Designing a minibinder against the Fe2+/Zn2+ uptake regulation protein from Fervidobacterium

The target is the Fe2+/Zn2+ uptake regulation protein from Fervidobacterium, possibly one domain of it.

Target sequence: MRMTRNREQVYKEIINSPVPLTAYEVSKRLKDMSLTTVYRALEYLYQTGYLKRFSLDNYTYYYSSSVHRHFFRCVECGRLFPIDECHMHDYEKYLSEHFKFKIQEHFVLFSGLCEDCHKKKS

Starting minibinder: GESLLEKVDAALEEAKRAGLPAGDVVFLLVAILEENPEEVEKEVKEKIAEAAKKNPEGIIRFLEKRKEEMPEEYRKIYEQVIEEIKRRAQ

Folding the sequences together gives this model.
Amino acid sequence: MRMTRNREQVYKEIINSPVPLTAYEVSKRLKDMSLTTVYRALEYLYQTGYLKRFSLDNYTYYYSSSVHRHFFRCVECGRLFPIDECHMHDYEKYLSEHFKFKIQEHFVLFSGLCEDCHKKKS
Amino acid sequence: GESLLEKVDAALEEAKRAGLPAGDVVFLLVAILEENPEEVEKEVKEKIAEAAKKNPEGIIRFLEKRKEEMPEEYRKIYEQVIEEIKRRAQ
């Protein structure tokens, strides 16, 4: 299915971000695009499989379906960090063999203190 | 053509269908008010406050932050919406 120009612009903002973005954050990056247009583009991209999403703190965060990442959230400063490494393969193999599951996907979001914030507490 | 209330009701239905959390719903509705700054009505403010009722403190914090980022001419919209959310939380 061919994407409109607005949908393509929104998609590019998401895939160029190392961390998930909310509709508000996308709208700040696309100054000439109305907030309602950004919202509708994100929902279209989610519904058609270009993006994944999760809810955190009353808001939806969107990220690319095409790159497998985990994320870390600092509970003190609120920053999101990407984790590009995935070490889940052996654990998923264990789960499949032990519980007879067919695992198709996983999502990992860690919460804690980032380097800057836990140094301040020490 | 389409009235402010009709735009608000349509956005509410879309957000409900998508299962969006309260902050996104409030964000979307306030964005509609920003596009129609001279048409803010009591019923629209009440619908926004109803959408925020499950977590008014968190949503107020977001609206206060966005108010500080907006041009002066839009600040009254935020103040009115925040006040209505506070009133309904009592």
């Amino acid at each position: 299915m061919r994407m409109t120009r607005n949908r393509e612009q929104v998609y590019k903002e998401i895939i160029n971000s190392p961390v998930p973005l909310t509709a508000y954050e996308v709208s700040k990056r696309l100054k000439d695009m109305s907030l309602t247009t950004v919202y509708r583009a994100l929902e279209y991209l989610y519904q058609t499989g270009y993006l994944k999403r999760f809810s955190l703190d009353n808001y939806t965060y969107y990220y690319s379906s095409s790159v497998h990442r985990h994320f870390f959230r600092c509970v003190e400063c609120g920053r999101l960090f990407p984790i590009d490494e995935c070490h889940m393969h052996d654990y998923e193999k264990y789960l499949s063999e032990h519980f007879k599951f067919k695992i198709q996907e996983h999502f990992v979001l860690f919460s804690g203190l980032c380097e800057d914030c836990h140094k301040k507490k020490s | 053509g389409e009235s402010l209330l009709e735009k608000v009701d349509a956005a509410l239905e879309e957000a409900k269908r998508a299962g969006l959390p309260a902050g996104d719903v409030v964000f979307l509705l306030v964005a509609i008010l920003e596009e129609n700054p001279e048409e803010v009505e009591k019923e629209v403010k009440e619908k926004i406050a109803e959408a925020a009722k499950k977590n008014p403190e968190g949503i107020i914090r977001f609206l206060e932050k966005r108010k500080e980022e907006m041009p002066e001419e839009y600040r009254k919209i935020y103040e009115q919406v925040i006040e209505e959310i506070k009133r309904r939380a009592q």

The structures here are predicted, and every verdict on binding is computed from those predicted interfaces; nothing has been measured.

1. Does E14W/D24Y, made in the starting binder, weaken predicted binding? Yes, by a large margin, and the starting design remains the best design so far. In that design, the binder's E14, on helix 1, forms a salt bridge with the target's R40. The binder's D24, on helix 2, hydrogen-bonds to the target's T60, through both its side chain and its backbone, packs against Y59 and shares a backbone-to-backbone hydrogen bond with N58. The variant's predicted pose is too uncertain to show what replaces these contacts. One likely problem is that tyrosine is bulky and lacks aspartate's charge, but the two mutations are not separated here.

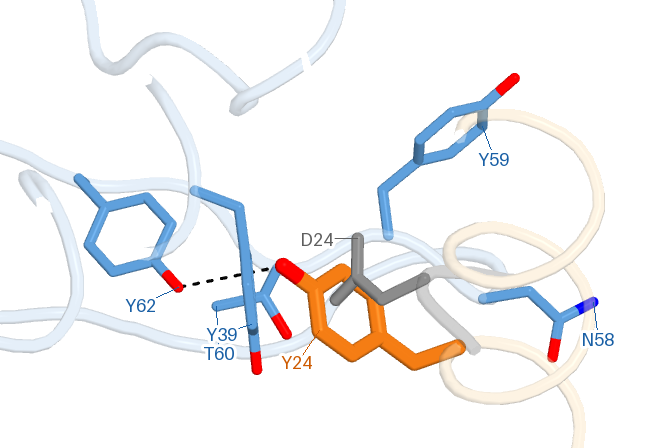
Close-up of the binder's D24Y, with the old side chain in gray, the new one in orange and the target's Y39, N58, Y59, T60 and Y62 in blue. Throughout, dashed lines are the polar contacts of just the one model drawn; the text follows the consensus of the predictions, so the two can differ.

2. If D24G were made alone in the best design so far, would predicted binding to the target suffer? Yes, it would suffer badly, so D24 stays. This is the same helix 2 position, now tested without a partner. Glycine has no side chain to take over aspartate's hydrogen bonds to the target's T60, which probably accounts for much of the loss. The new pose is again too uncertain for its contacts to be read.

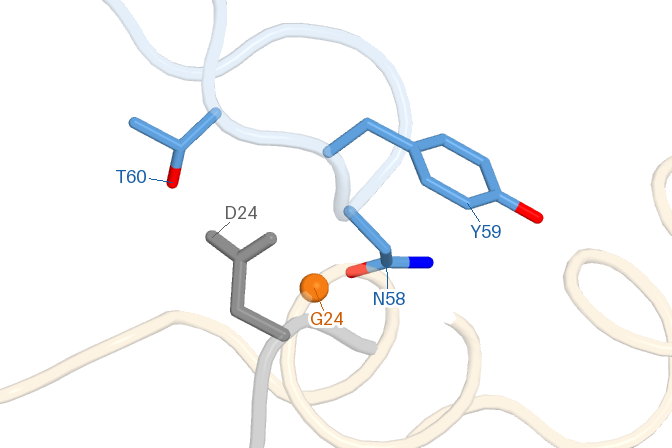
Close-up of the binder's D24G, with the target's N58, Y59 and T60.

3. Characterise the effect of L28I/R66K on predicted binding to the target. Unfavourable: binding is expected to weaken, and neither mutation is kept. On helix 2, the binder's L28 packs against the target's T36 and Y39; isoleucine at that position packs against L35 instead. On helix 4, the binder's R66 rests on the target's Y24, and lysine still does. The visible change is therefore at position 28, where a side chain of the same size but a different shape seems to settle differently. That is only a hint, since the pair was tested together.

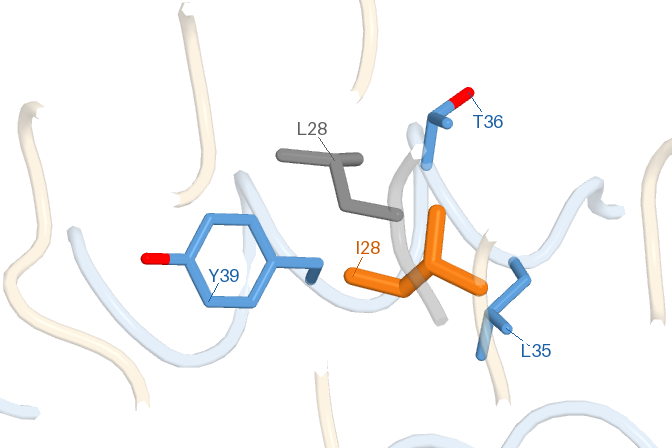
Close-up of the binder's L28I, with the target's L35, T36 and Y39.

4. Tighter or looser predicted binding after E34S in the best design so far? Looser, and E34 is retained. This binder residue is on helix 2, yet neither the original glutamate nor the new serine holds any lasting contact with the target. The contacts do not explain the result. The mutation removes a negative charge, but nothing in the model shows how that would matter.

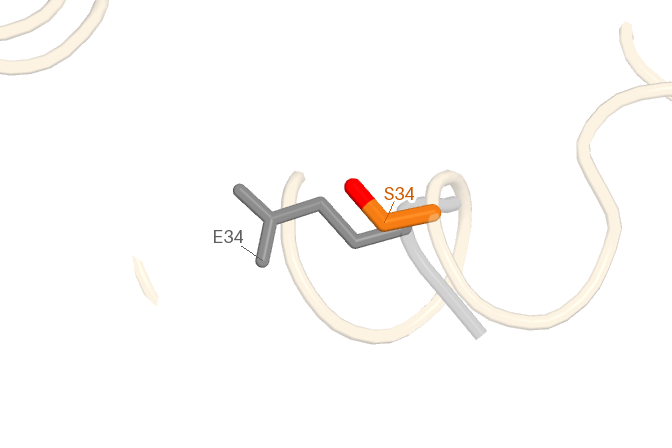
Close-up of the binder's E34S, with the old binder laid onto the new pose; no target residue is close enough to be drawn.

5. Does E14S/A18S weaken predicted binding? No, it strengthens it, and both mutations enter the new best design so far. On helix 1, replacing the binder's E14 gives up the salt bridge with the target's R40, and S14 finds no lasting contact in its place. One turn further along, A18 packs against the target's E43, and its backbone hydrogen-bonds to R53. S18 keeps that backbone bond and adds a hydrogen bond to E43. A small polar side chain probably suits the charged E43 better than alanine does, although the trial cannot divide the credit between the two serines.

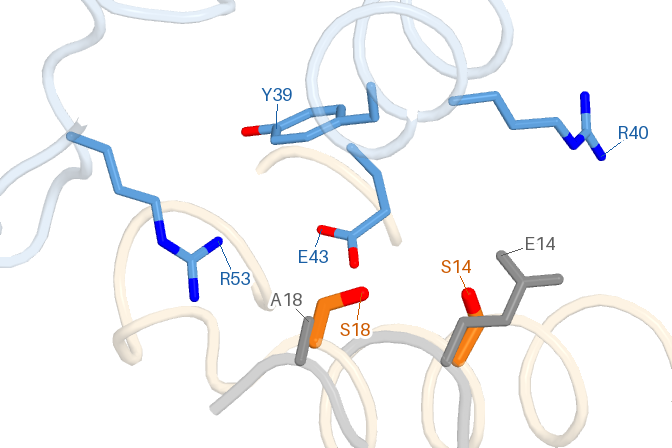
Close-up of the binder's E14S/A18S, with the target's Y39, R40, E43 and R53.

6. If P21N/N55Y were made in the best design so far, would predicted binding suffer? Yes, it would, and both original residues stay. The binder's P21, in the loop before helix 2, packs against the target's N58 and Y59. N21 keeps that packing and gains hydrogen bonds to S55 and T60. The binder's N55, in another loop, packs against the target's N58, as Y55 also does. Meanwhile the binder's D24 starts to pack against T60 but loses its backbone-to-backbone hydrogen bond with N58. That loss may offset the new polar contacts, though the trial does not show which mutation causes it.

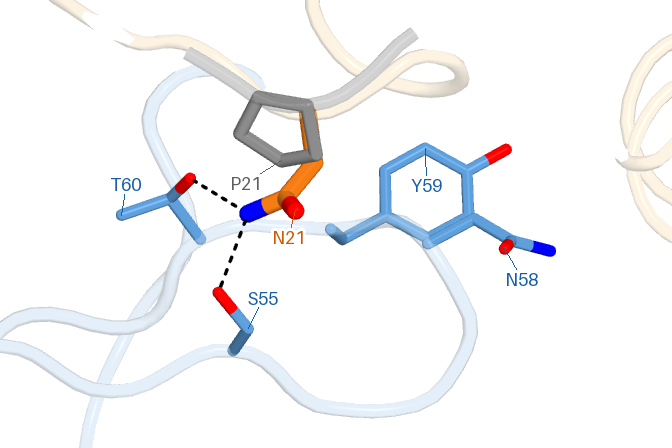
Close-up of the binder's P21N, with the target's S55, N58, Y59 and T60.

7. Characterise the effect of A22V/F27K on predicted binding to the target. Strongly unfavourable: binding is expected to fall sharply, and the best design so far is unchanged. Both residues are on the binder's helix 2. A22 makes only slight contact with the target's N58, while F27 packs against Y24 and L35. The variant has no dependable pose from which to read new contacts. Lysine's positive charge is probably a poor substitute for a nonpolar side chain beside L35, but the part played by A22V remains unknown.

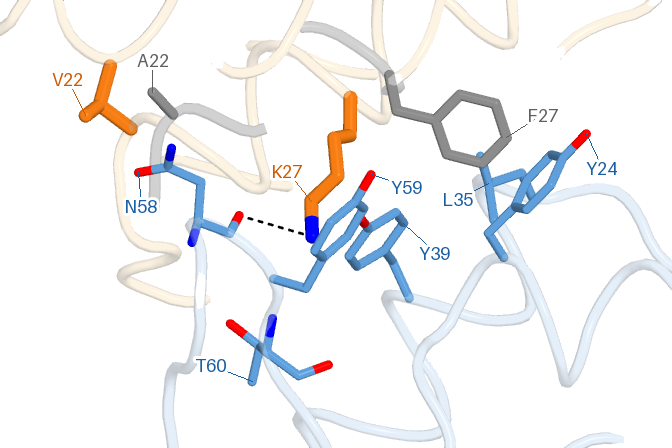
Close-up of the binder's A22V/F27K, with the target's Y24, L35, Y39, N58, Y59 and T60.

8. Tighter or looser predicted binding after L20E/F27Y? Much looser, so the binder keeps both L20 and F27. L20, in the loop before helix 2, packs against the target's Y39; F27 lies against Y24 and L35. The prediction does not settle on a trustworthy arrangement for either replacement. Glutamate brings a charge to a place where a nonpolar side chain had met an aromatic ring, a plausible source of trouble. Tyrosine stays aromatic but adds a polar group, and its separate effect cannot be judged.

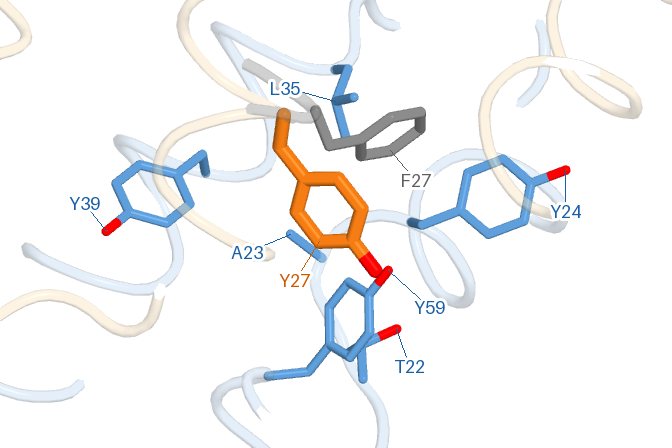
Close-up of the binder's F27Y, with the target's T22, A23, Y24, L35, Y39 and Y59.

9. Does P21Q/A22G weaken predicted binding? Yes, substantially, and neither mutation is carried forward. In the loop before helix 2, the binder's Q21 still packs against the target's N58 and Y59, adds packing on S55 and hydrogen-bonds to it. At the start of the helix, G22 touches N58 only lightly, just as A22 did. Elsewhere, the binder's D24 gains packing on T60, while F62, on helix 4, loses its contact with Y59. That lost aromatic contact may contribute, but the local gains at position 21 clearly do not guarantee better predicted binding.

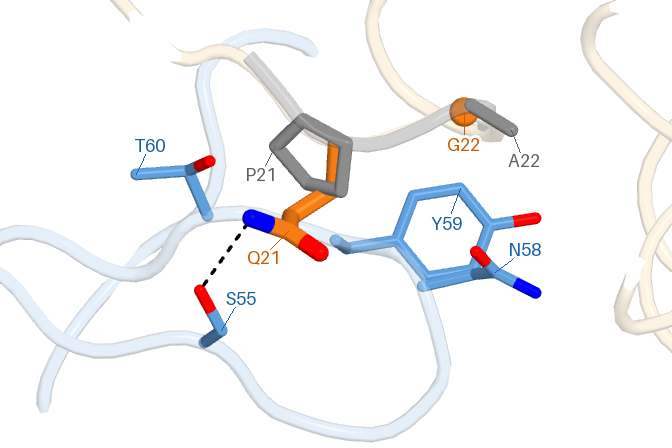
Close-up of the binder's P21Q/A22G, with the target's S55, N58, Y59 and T60.

10. If G23L/E69W were made, would predicted binding to the target suffer? Yes, heavily, and the best design so far stands. The binder's G23, on helix 2, shares a backbone-to-backbone hydrogen bond with the target's N58. On helix 4, E69 hydrogen-bonds to Y24 and forms a salt bridge with K28. No reliable contacts can be assigned to the replacements. Tryptophan cannot supply the negative charge that pairs with K28, and leucine is far larger than glycine; either change could be harmful, and the trial does not tell them apart.

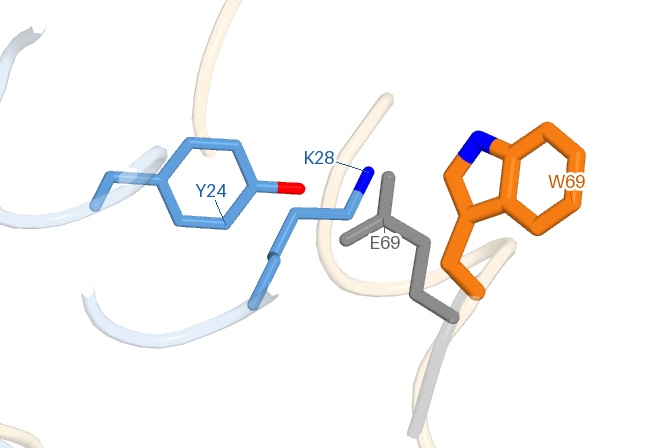
Close-up of the binder's E69W, with the variant laid onto the earlier design's pose and the target's Y24 and K28 drawn.

11. Characterise the effect of R66V on predicted binding to the target. Favourable: binding is expected to improve, and V66 joins the best design so far. This position on the binder's helix 4 faces the target's Y24, and both arginine and valine pack against that residue. The partner is unchanged, but the character of the side chain is not: valine is smaller, uncharged and nonpolar, which probably suits the tyrosine ring better. Because the mutation was made alone, the predicted gain belongs to it.

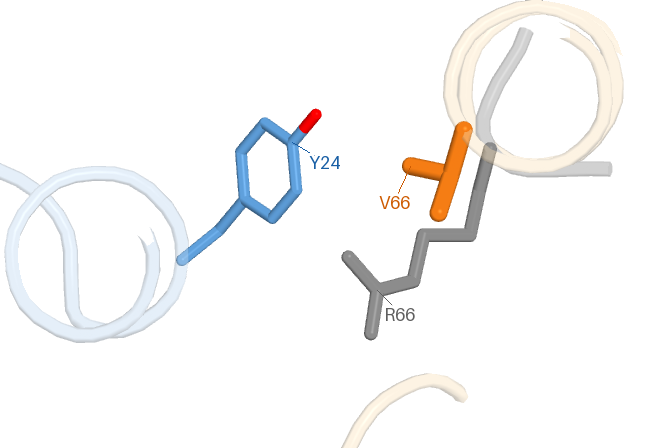
Close-up of the binder's R66V, with the target's Y24.

12. Tighter or looser predicted binding after L20A in the best design so far? Much looser, and L20 is kept. In the loop before helix 2, leucine packs against the target's Y39, whereas alanine only grazes it. The disturbance spreads: the binder's S18 loses its backbone hydrogen bond to R53, and D24 loses a hydrogen bond to Y39. D24 does gain packing on T60, and F27 on Y59, without rescuing the prediction. Alanine is probably too small to fill leucine's place, and here no second mutation clouds the result.

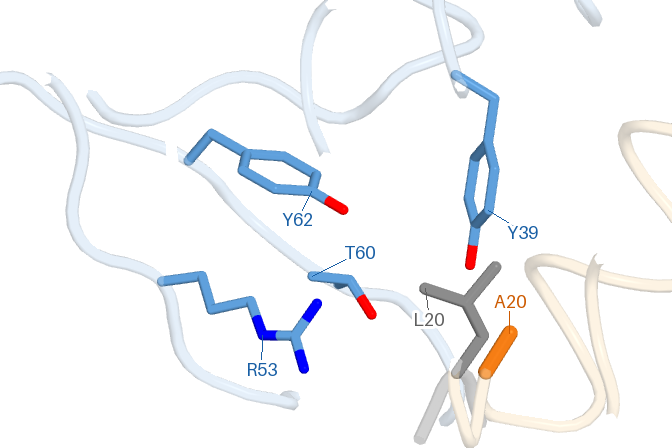
Close-up of the binder's L20A, with the target's Y39, R53, T60 and Y62.

13. Does L20I/D24A weaken predicted binding? Yes, by a wide margin, and the binder retains L20 and D24. L20 packs against the target's Y39. D24 now hydrogen-bonds to both Y39 and T60, packs against Y39 and Y59, and keeps its backbone-to-backbone bond with N58. The variant's pose is too doubtful to say which of these contacts survive. Alanine's small nonpolar side chain cannot replace aspartate's hydrogen bonds, a likely reason for the drop, while the share due to L20I is unresolved.

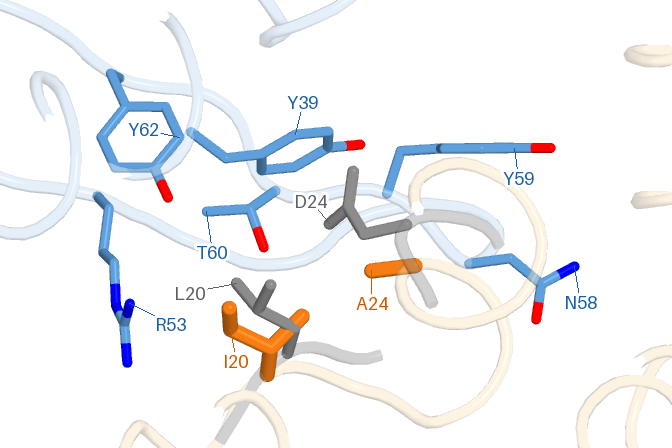
Close-up of the binder's L20I/D24A, with the variant laid onto the earlier design's pose and the target's Y39, R53, N58, Y59, T60 and Y62 drawn.

14. If S18P/D24S were made, would predicted binding suffer? Yes, severely, so neither replacement is adopted. The binder's S18, on helix 1, hydrogen-bonds to the target's E43 and, through its backbone, to R53. D24, on helix 2, bonds to Y39 and T60 and meets N58 through its backbone. The model gives no dependable replacement contacts. Serine is polar, but it is shorter than aspartate and uncharged, so it may not cover the same partners. Proline at position 18 could also be at fault.

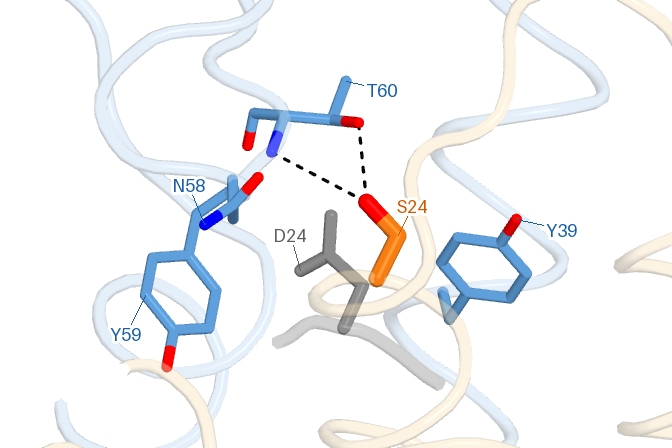
Close-up of the binder's D24S, with the target's Y39, N58, Y59 and T60.

15. Characterise the effect of S18Y/V66H on predicted binding to the target. Very unfavourable: binding is expected to drop sharply, and both S18 and V66 remain. On the binder's helix 1, Y18 packs against the target's E43 but loses serine's hydrogen bond to it, along with the backbone bond to R53. On helix 4, H66 still packs against Y24, as valine does, and D24 gains packing on T60. Tyrosine's bulk probably fits poorly where a small serine sat, though the histidine may also contribute.

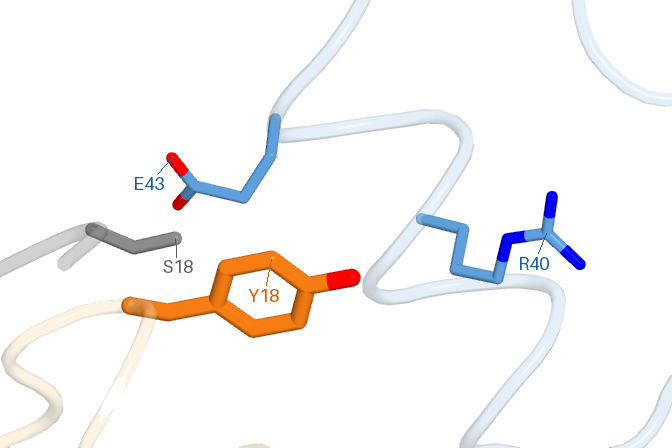
Close-up of the binder's S18Y, with the target's R40 and E43.

16. Tighter or looser predicted binding after F27L/I32V? Tighter, and both mutations go into the new best design so far. They sit on the binder's helix 2. F27 packs against the target's Y24 and L35; L27 makes only light contact with those two and with Y39. I32 brushes the target's T36, and V32 does the same. The contacts do not explain the improvement, since they look weaker at position 27 and unchanged at 32. Both replacements do stay nonpolar, and the credit has to be shared.

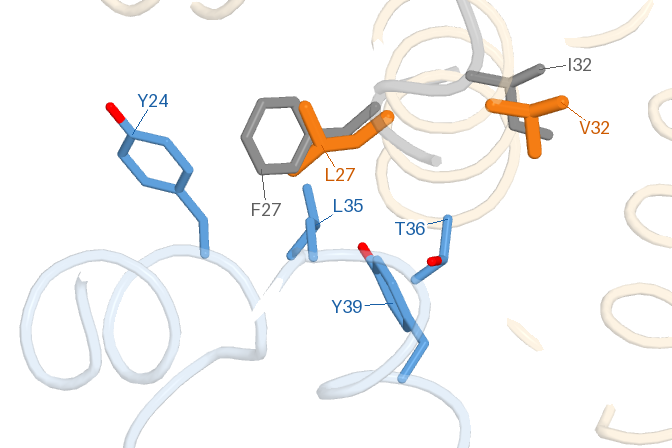
Close-up of the binder's F27L/I32V, with the target's Y24, L35, T36 and Y39.

The overall best is the design from this last trial, which carries E14S, A18S, F27L, I32V and R66V and is predicted to bind far better than the starting binder.

Final binder sequence: GESLLEKVDAALESAKRSGLPAGDVVLLLVAVLEENPEEVEKEVKEKIAEAAKKNPEGIIRFLEKVKEEMPEEYRKIYEQVIEEIKRRAQ

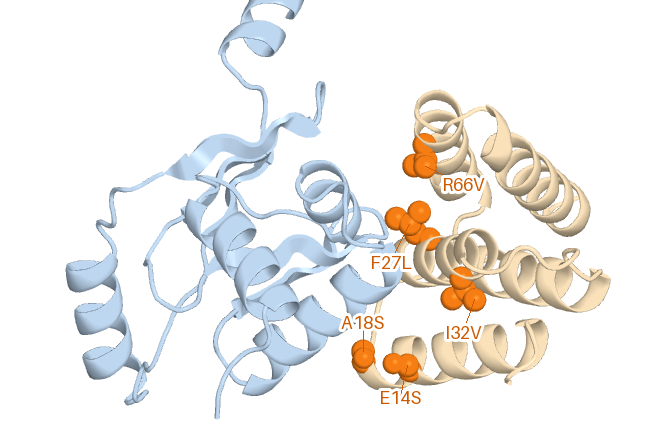
The whole final complex, with the target in pale blue, the binder in pale orange and the side chains that differ from the start shown as orange spheres.

What does this target want from a binder? The predictions most clearly favor an aspartate at binder position 24, reaching the target's Y39 and T60 beside N58 and Y59. Glycine fails there alone, and tyrosine, alanine and serine all fail in pairs. They also favor leucine at position 20 against the target's Y39: alanine alone is too little, while glutamate and isoleucine appear only in losing pairs.

Facing the target's Y24, position 66 does best with a small nonpolar valine; lysine and histidine occur only in pairs that lose. Position 27 also seems to want a nonpolar side chain. Leucine is part of a winning pair, whereas lysine and tyrosine belong to losing ones. Near the target's E43 and R53, a small serine at position 18 looks suitable, and proline and tyrosine look risky, again with the doubt that comes from paired mutations. The salt bridge from E14 to the target's R40 appears dispensable.

More tentatively, the predictions favor keeping P21, A22, G23, L28 and E69, whose replacements were tested only in losing pairs. E34 is also worth keeping, though no contact says why. Above all, avoid judging a mutation by its new contacts alone: extra hydrogen bonds at position 21 came with weaker predicted binding, and lighter packing at position 27 came with stronger.